A binder for this site had to cover exposed aromatic and aliphatic side chains while accommodating the charged groups among them, since burying a charge without a partner can cost more than hydrophobic contact repays. The target was a type II toxin-antitoxin system toxin of the RelE/ParE family, from the DPANN group, and the starting binder was a helical miniprotein of 79 residues.

Target sequence: MKLEELKKIVKEKIENLEFVPYFSSKFEQRPYLTKELVKFSLKDFDNYLGFQKHFVKGTSRFRIGIKLSGKYVLVVVLEIEKEHLNIVTAWKTSRKWQKAIQK

Starting binder sequence: DEEFDRLDPEFLIAVLRLLIRLFPSDREELLRALNDIRRRFGGRFFANLSGRSPEARAEAREAFAFFQRIMRRFAARNQ

This is the structural model for those sequences.
């Protein structure tokens, strides 16, 4: 699967997001993380950096990197279902620039 | 790592610029919101929250709650 094919699938299903039952517990650990941020980031198709496909218990999971800025990338993990996207988790990363800033 | 959960002004600016890309007709409103956040919360967004006093953490949570209200408002505009 190529990145443009993934974007097409996400575009078709972006209005039908479901979040795993325990996604809300991640909000307490990651105050920046909201369902709205995940949805808006997924809609920013021109800033998709790439993805990794990963198999979990016979289901394909997609780890998608979405550029927010020169410093921040939002990583979203989702499963593609017949009628919706199932959001498993998300986090921000800035390790490259954080390390450079912190020297 | 605590840096993954850090709230800072660069992240907030990045998210507001994302909203401008998604809602370009609302650019002026979003820029006003950015300026309002900067005025109201100032340098609190420039601080690393790890190891901060309870008062500093409370101020950061208030700033983030204000940000979340903006996000919800624009989510409602998307239907």
């Amino acid at each position: 699967m190529k990145l443009e094919e993934l974007k097409k699938i996400v575009k078709e299903k972006i209005e039908n997001l479901e979040f795993v039952p325990y996604f809300s517990s991640k909000f307490e650990q990651r105050p920046y993380l909201t369902k709205e941020l995940v949805k808006f980031s997924l809609k920013d198709f021109d800033n998709y950096l790439g993805f990794q496909k990963h198999f979990v218990k016979g289901t394909s999971r997609f780890r998608i990197g979405i550029k927010l800025s020169g410093k921040y990338v939002l990583v979203v993990v989702l499963e593609i279902e017949k009628e919706h996207l199932n959001i498993v988790t998300a986090w921000k990363t800035s390790r490259k620039w954080q390390k450079a800033i912190q020297k | 790592d605590e840096e993954f959960d850090r709230l800072d002004p660069e992240f907030l600016i990045a998210v507001l610029r994302l909203l401008i890309r998604l809602f370009p007709s609302d650019r002026e409103e979003l820029l006003r919101a950015l300026n309002d956040i900067r005025r109201r919360f100032g340098g609190r967004f420039f601080a690393n929250l790890s190891g901060r006093s309870p008062e500093a953490r409370a101020e950061a949570r208030e700033a983030f709650a204000f940000f979340q209200r903006i996000m919800r408002r624009f989510a409602a505009r998307n239907q």

All structures, and the effect of every sequence change, were inferred by computation rather than measured.

In the starting model, the binder's first helix ran from the target's Y32, L68 and Y72 to its F40 and D44. The third helix lay against the target's P31, T34 and E36, and the N-terminal loop reached the strand bearing its K92. Each step was compared with the reference, meaning the best design up to that point. Replacements always refer to binder positions.

The first step combined F to W at position 11 with L to F at position 22, and conferred diminished predicted binding relative to the reference. Both positions lay in the first helix. W11 kept the contacts of F11 with the target's Y32, L68, Y72 and K92, and added L37 and a hydrogen bond to the Y32 backbone. F22, like the leucine, met F40 and K43. However, the binder's M71 lost E36 and F40, suggesting that the added bulk disturbed neighboring packing.

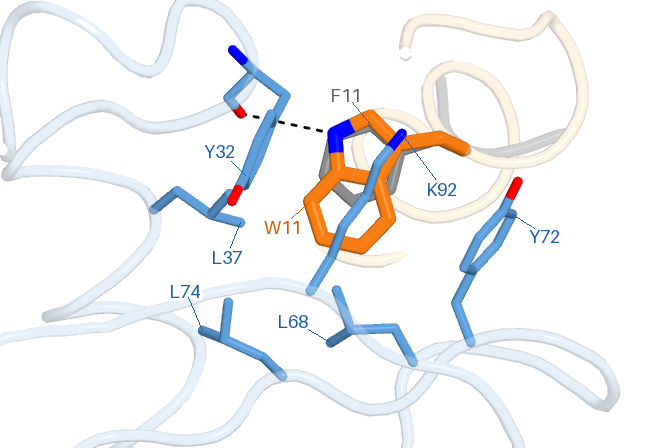
F to W at position 11 beside target Y32, L37, L68, Y72 and K92, with the old side chain gray, the new one orange and target residues blue. Here and below, any dashes link polar atoms that lie close in one sampled model; the text goes by what most predictions agree on, which may be fewer bonds.

Replacing L with P at position 22 and F with Q at position 64 appeared severely detrimental to predicted binding. L22 had rested on the target's F40 and K43, and F64, in the third helix, on P31 and Y32. The variant could not be placed reliably. Proline lacks the amide hydrogen that a helix uses, making it a plausible cause, although this pair did not isolate it.

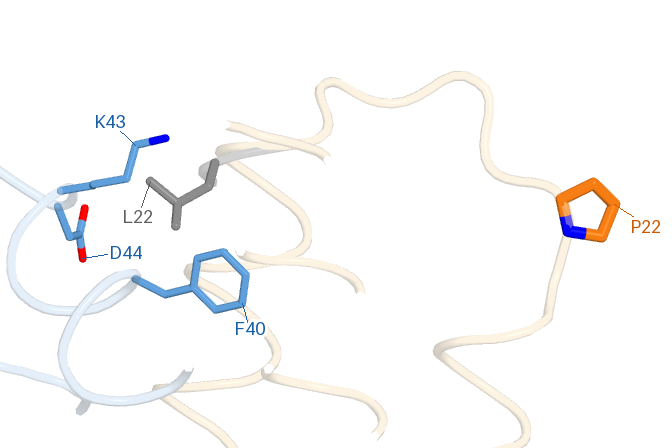
L to P at position 22 near target F40, K43 and D44, with the variant laid onto the earlier design's pose.

A lone replacement, L to M at position 22, reduced the predicted affinity. Methionine retained the target's K43 and reached D44 but left F40, while the binder's F4 lost T93. The branched leucine probably fitted the aromatic ring better than a flexible, unbranched chain did.

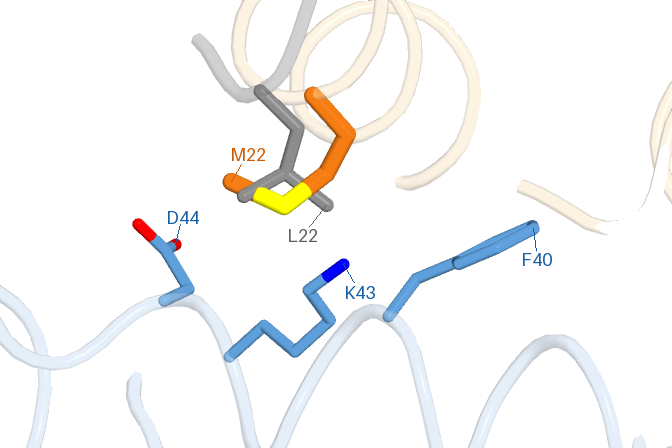
L to M at position 22, with target F40, K43 and D44.

Following V to I at position 15, the modelled complex was about equally stable. Either side chain, projecting from the first helix, touched the target's L37, so the extra carbon found no new partner. A backbone hydrogen bond from the binder's F4 to K92 disappeared without evident cost.

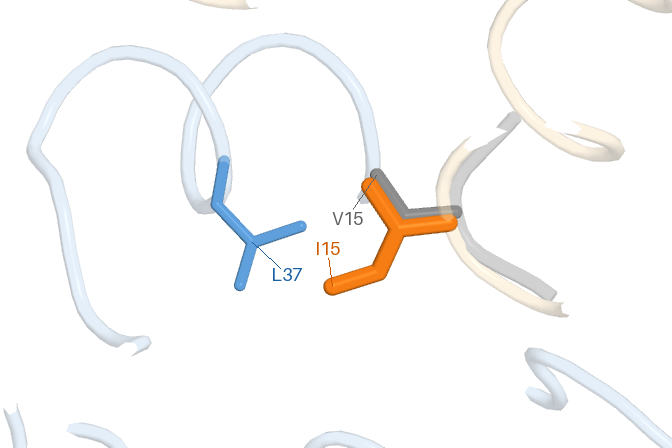
V to I at position 15, with target L37.

The next step, E to D at position 3 with D to L at position 5, was read from the prediction as a probable gain in affinity. In the N-terminal loop, E3 had made a backbone hydrogen bond to the target's K92, whereas D3 lay against P31. D5 had touched R30, but L5 found no consistent partner, and the binder's F4 released K92 and T93. These contacts did not explain the gain. Both replacements entered the reference.

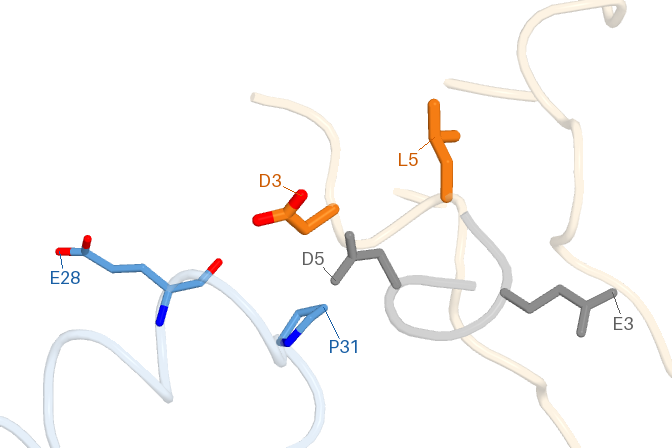
E to D at position 3 and D to L at position 5 near target E28 and P31, with the old binder laid onto the new pose.

Judged against this new reference, L to F at position 19 with R to G at position 21 conferred greatly diminished predicted binding. In the first helix, L19 had contacted the target's F40 and R21 had formed a salt bridge with D44. No dependable arrangement emerged for the variant. Glycine removed the charge pair and may have loosened the helix, while phenylalanine may have crowded F40.

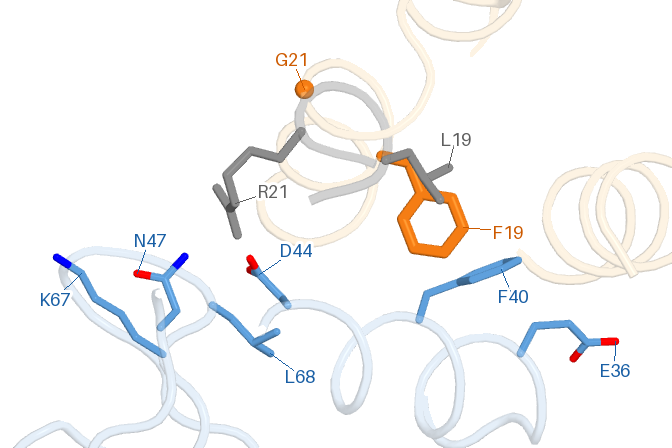
R to G at position 21 and L to F at position 19, with target E36, F40, D44, N47, K67 and L68.

The pairing of L to F at position 18 and L to K at position 19 appeared highly detrimental in the prediction. L18 had spanned the target's F40, S41 and D44, with L19 also on F40, and the variant's position was left uncertain. Either a rigid ring in a space suited to leucine or a charge on a hydrophobic face could have been responsible.

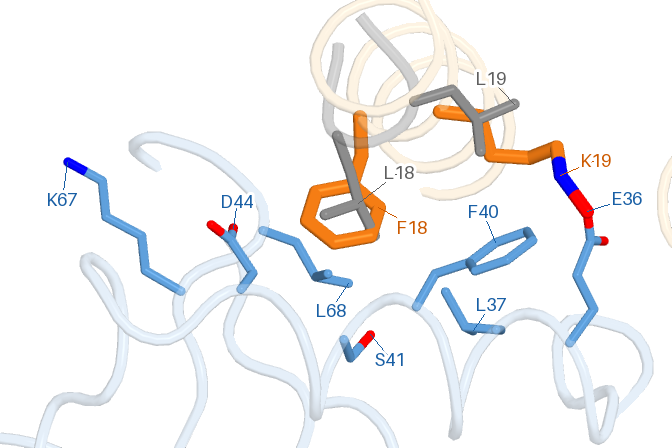
L to F at position 18 and L to K at position 19, with target E36, L37, F40, S41, D44, K67 and L68.

On its own, R to E at position 21 sharply reduced the predicted affinity. The salt bridge to the target's D44 was no longer possible, and no convincing complex was obtained. Glutamate suits a helix, so the likelier explanation was electrostatic: an attractive pair had become two negative charges.

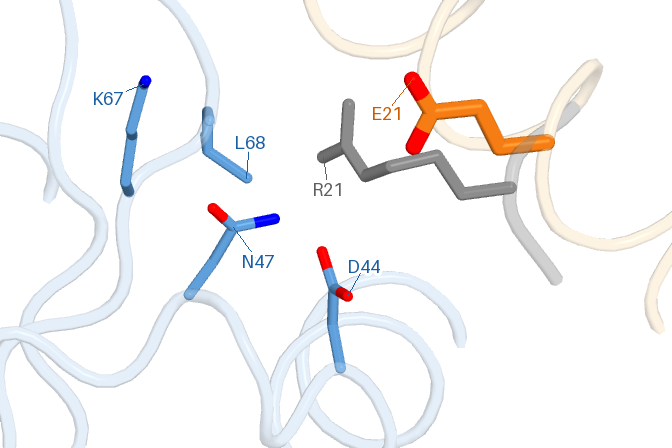
R to E at position 21, with target D44, N47, K67 and L68.

Following D to R at position 8 and F to Y at position 11, the complex was predicted to be far less stable. D8, in the N-terminal loop, had hydrogen-bonded to the target's Y72, and F11 had sat among Y32, L37, L68, Y72 and K92. The variant adopted no trustworthy orientation. Arginine may have been repelled by nearby K71, or the tyrosine hydroxyl buried without a partner.

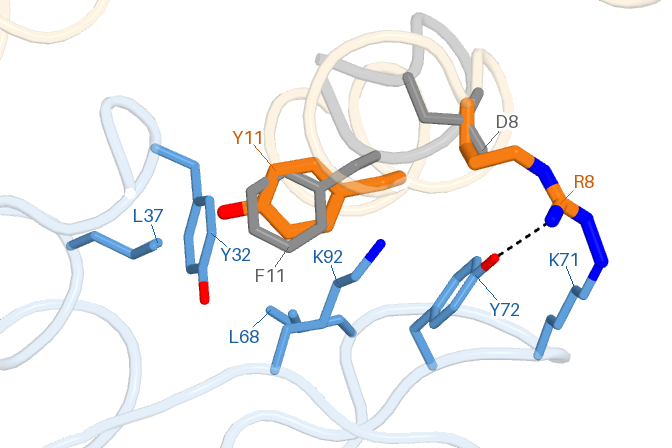
F to Y at position 11 and D to R at position 8, with target Y32, L37, L68, K71, Y72 and K92.

For R to V at position 21 with R to F at position 44, the computed reading was a probable large loss in affinity. The binder's R44, in the second helix, had made no lasting target contact, whereas R21 had paired with the target's D44. The variant could not be docked with confidence, consistent with a need for that salt bridge, although a contribution from position 44 was not excluded.

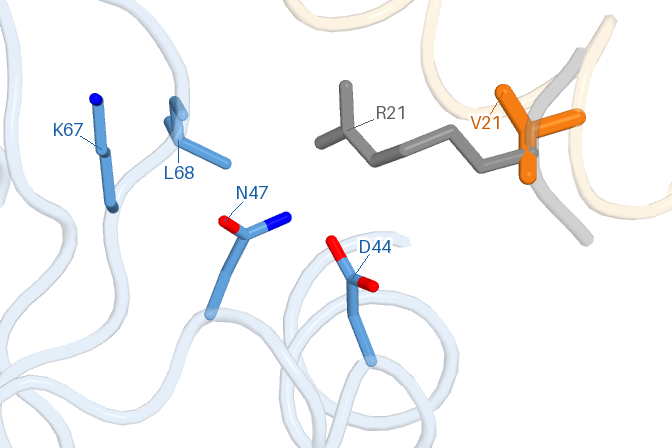
R to V at position 21, with target D44, N47, K67 and L68.

Tested alone against the reference, L to F at position 22 conferred much weaker predicted binding. Leucine had fitted against the target's F40, K43 and D44, but phenylalanine yielded no reliable complex. The ring may have been too bulky here, although it had been accommodated, with a smaller loss, alongside W11 in the starting background.

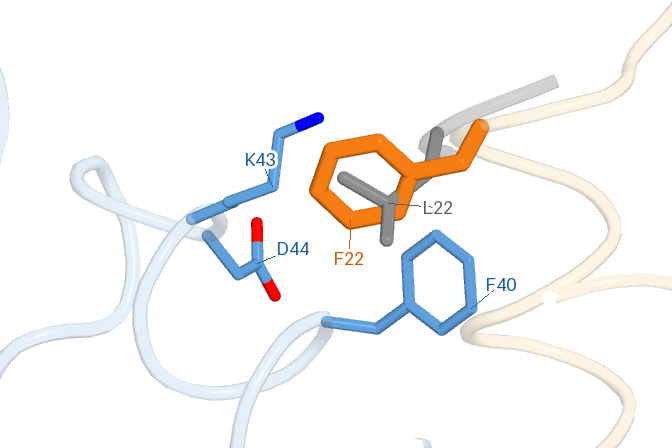
L to F at position 22, with target F40, K43 and D44.

Replacing F with L at both position 11 and position 23 appeared strongly detrimental to modelled binding. F11 had occupied the cluster around the target's Y32 and Y72, and F23, just beyond the first helix, had met F40. The variant's placement was unresolved. Leucine preserved hydrophobicity, so the loss of ring size or shape at one or both sites was the likely cause.

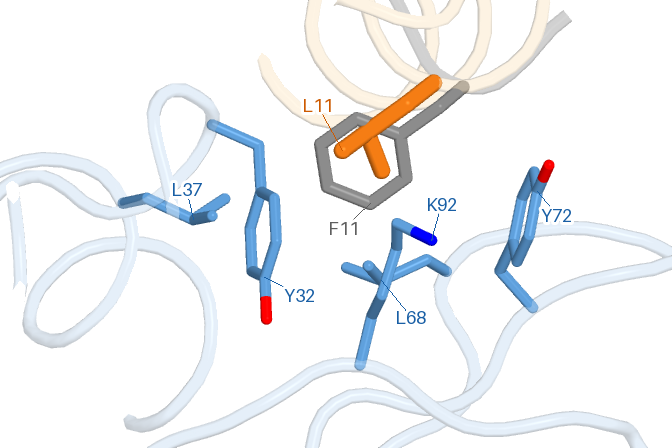
F to L at position 11, with target Y32, L37, L68, Y72 and K92.

Together, F to Y at position 67 and A to G at position 75 enhanced the predicted affinity. Both lay in the third helix. F67 had lacked a stable partner, but Y67 packed against the target's Y32 and hydrogen-bonded to its backbone. G75 only grazed E36 and F40, which alanine had contacted. Elsewhere, the binder's F74 gained F40 and E10 gained packing against K71, while D3 left P31 and V15 left L37. The new hydrogen bond was an attractive explanation, but glycine might also have let the helix settle differently. Both replacements were carried forward.

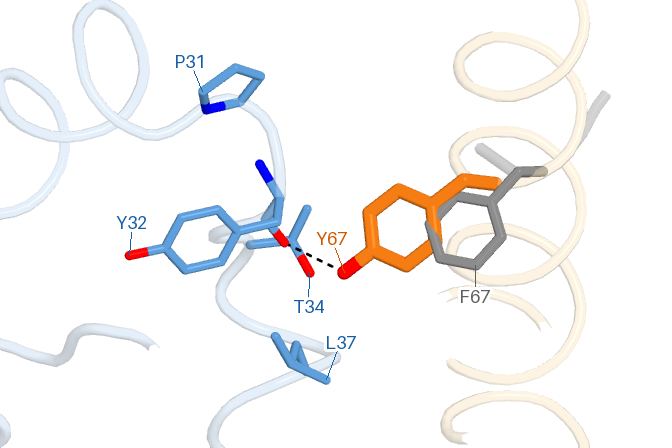
F to Y at position 67, with target P31, Y32, T34 and L37.

Following E to D at position 10, the predicted stability was essentially unchanged. Near the start of the first helix, glutamate had lain against the target's K71 and Y72, and aspartate instead formed a salt bridge with K71. Either acid seemed adequate beside this lysine, and E10 was retained.

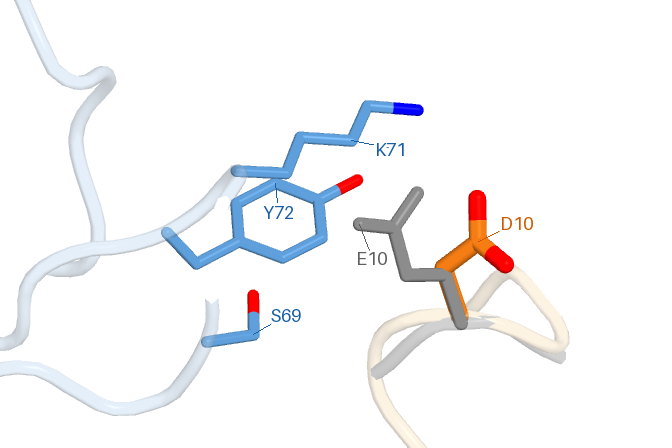
E to D at position 10, with target S69, K71 and Y72.

The prediction for F to Q at position 64, now made alone, indicated a probable gain in affinity. Glutamine preserved the ring's contact with the target's P31 and added a hydrogen bond to its backbone, suggesting that an amide suited this edge of the site. The binder's L7 gained P31, F11 gained L37 and Y67 gained T34, although D8 lost a salt bridge with K71. This variant became the reference. The result also pointed to proline as the problem in the earlier pairing, though the background differed.

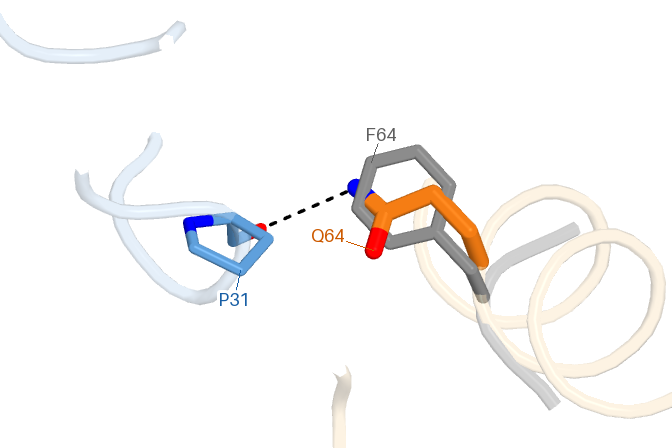
F to Q at position 64, with target P31.

Relative to that reference, F to L at position 4 with Q to R at position 68 conferred no appreciable change in predicted binding. Unlike F4, L4 engaged the target's Y72 and T93 and made a backbone hydrogen bond to K92. In the third helix, R68 gave up the faint contacts of Q68 with P31 and T34. The binder's R6 and E10 gained hydrogen bonds to K92 and S69, respectively, but L5 left Q29 and E10 lost its salt bridge with K71. These exchanges apparently cancelled, and neither replacement was kept.

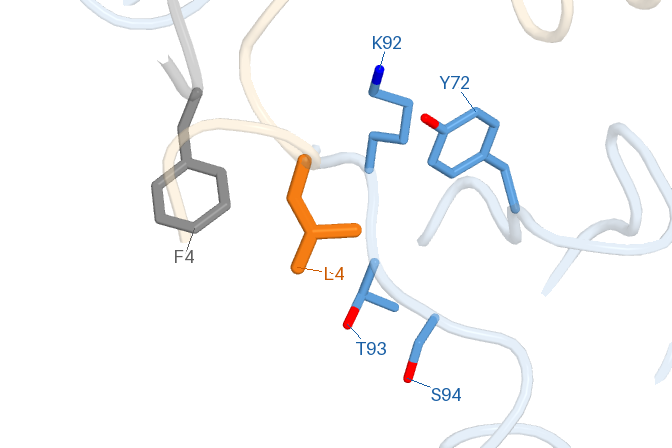
F to L at position 4 near target Y72, K92, T93 and S94, with the old binder laid onto the new pose.

The combination of L to P at position 7 and F to M at position 74 appeared detrimental to predicted binding. L7 had covered the target's P31 and Y32, whereas P7 held no regular contact, although the binder's L5 now reached Y32. M74, like F74, touched F40. Lost loop packing offered the more visible explanation, but methionine might also have fitted less well.

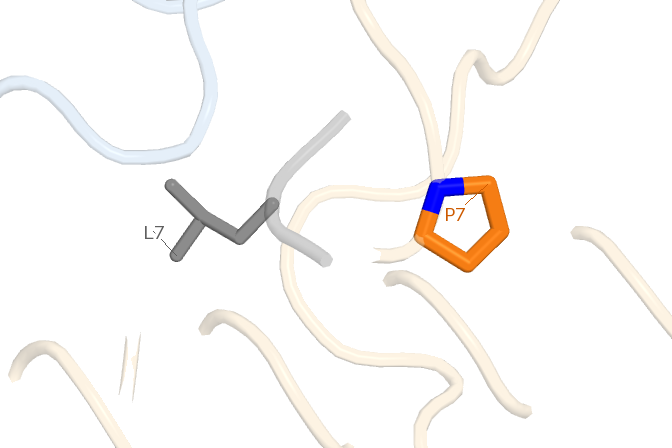
L to P at position 7, with the old binder laid onto the new pose and no target residue close enough to be drawn.

Replacing F with L at positions 4 and 23 greatly reduced the predicted affinity. F4 had lacked a persistent partner, F23 had contacted the target's F40, and the variant had no well-defined bound position. Because L4 had been tolerated in another pairing, and both variants containing L23 had fared badly, suspicion fell on position 23, though it was never changed alone.

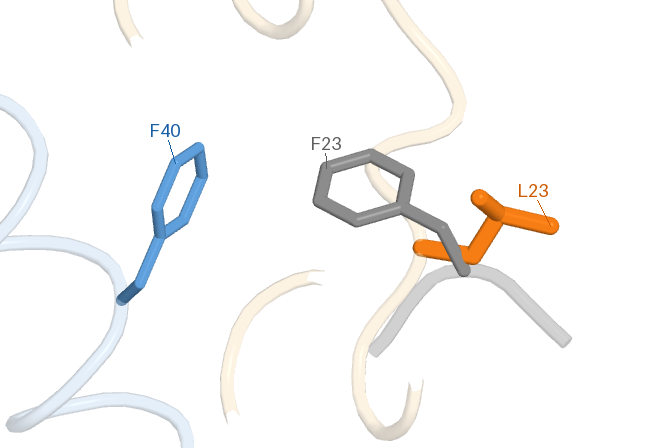
F to L at position 23, with target F40.

The best design overall was therefore the one obtained with F to Q at position 64, which also carried D3, L5, Y67 and G75. Its interface was modelled with confidence, and its predicted binding was far better than that of the starting design.

Final binder sequence: DEDFLRLDPEFLIAVLRLLIRLFPSDREELLRALNDIRRRFGGRFFANLSGRSPEARAEAREAQAFYQRIMRRFGARNQ

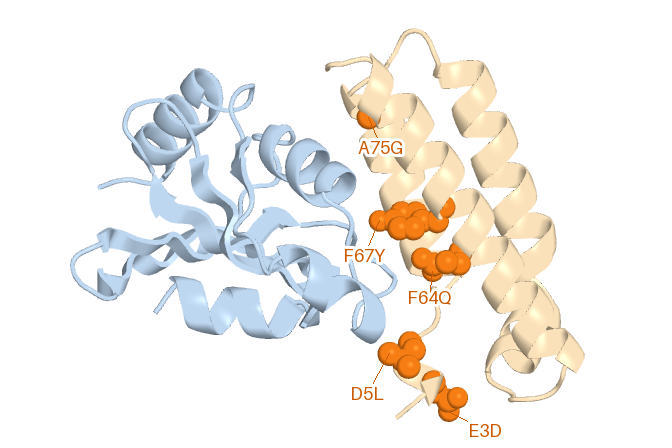
The whole final complex, with the target pale blue, the binder pale orange and side chains that differ from the start as orange spheres.

Taken together, the predictions favored a binder that covered two hydrophobic patches with closely fitted side chains. The binder's F11 occupied the patch formed by the target's Y32, L37, L68 and Y72, while L18, L19, L22, F23, M71 and F74 surrounded its F40. Leucine was preferred at position 22 to both methionine and phenylalanine. The evidence for leucine at 7, 18 and 19 and phenylalanine at 11 and 23 came only from paired replacements.

Around these patches, the predictions favored arginine at position 21 opposite the target's D44, and accepted either acid at 10 beside K71. They also favored polar groups able to reach the target's backbone: glutamine at 64 for P31 and, less certainly, tyrosine at 67 for Y32. The changes they disfavored were loss or reversal of the charge at 21 and, with the caution owed to paired replacements, proline in the first helix or at position 7, added bulk or charge against F40, and removal of the ring at 23.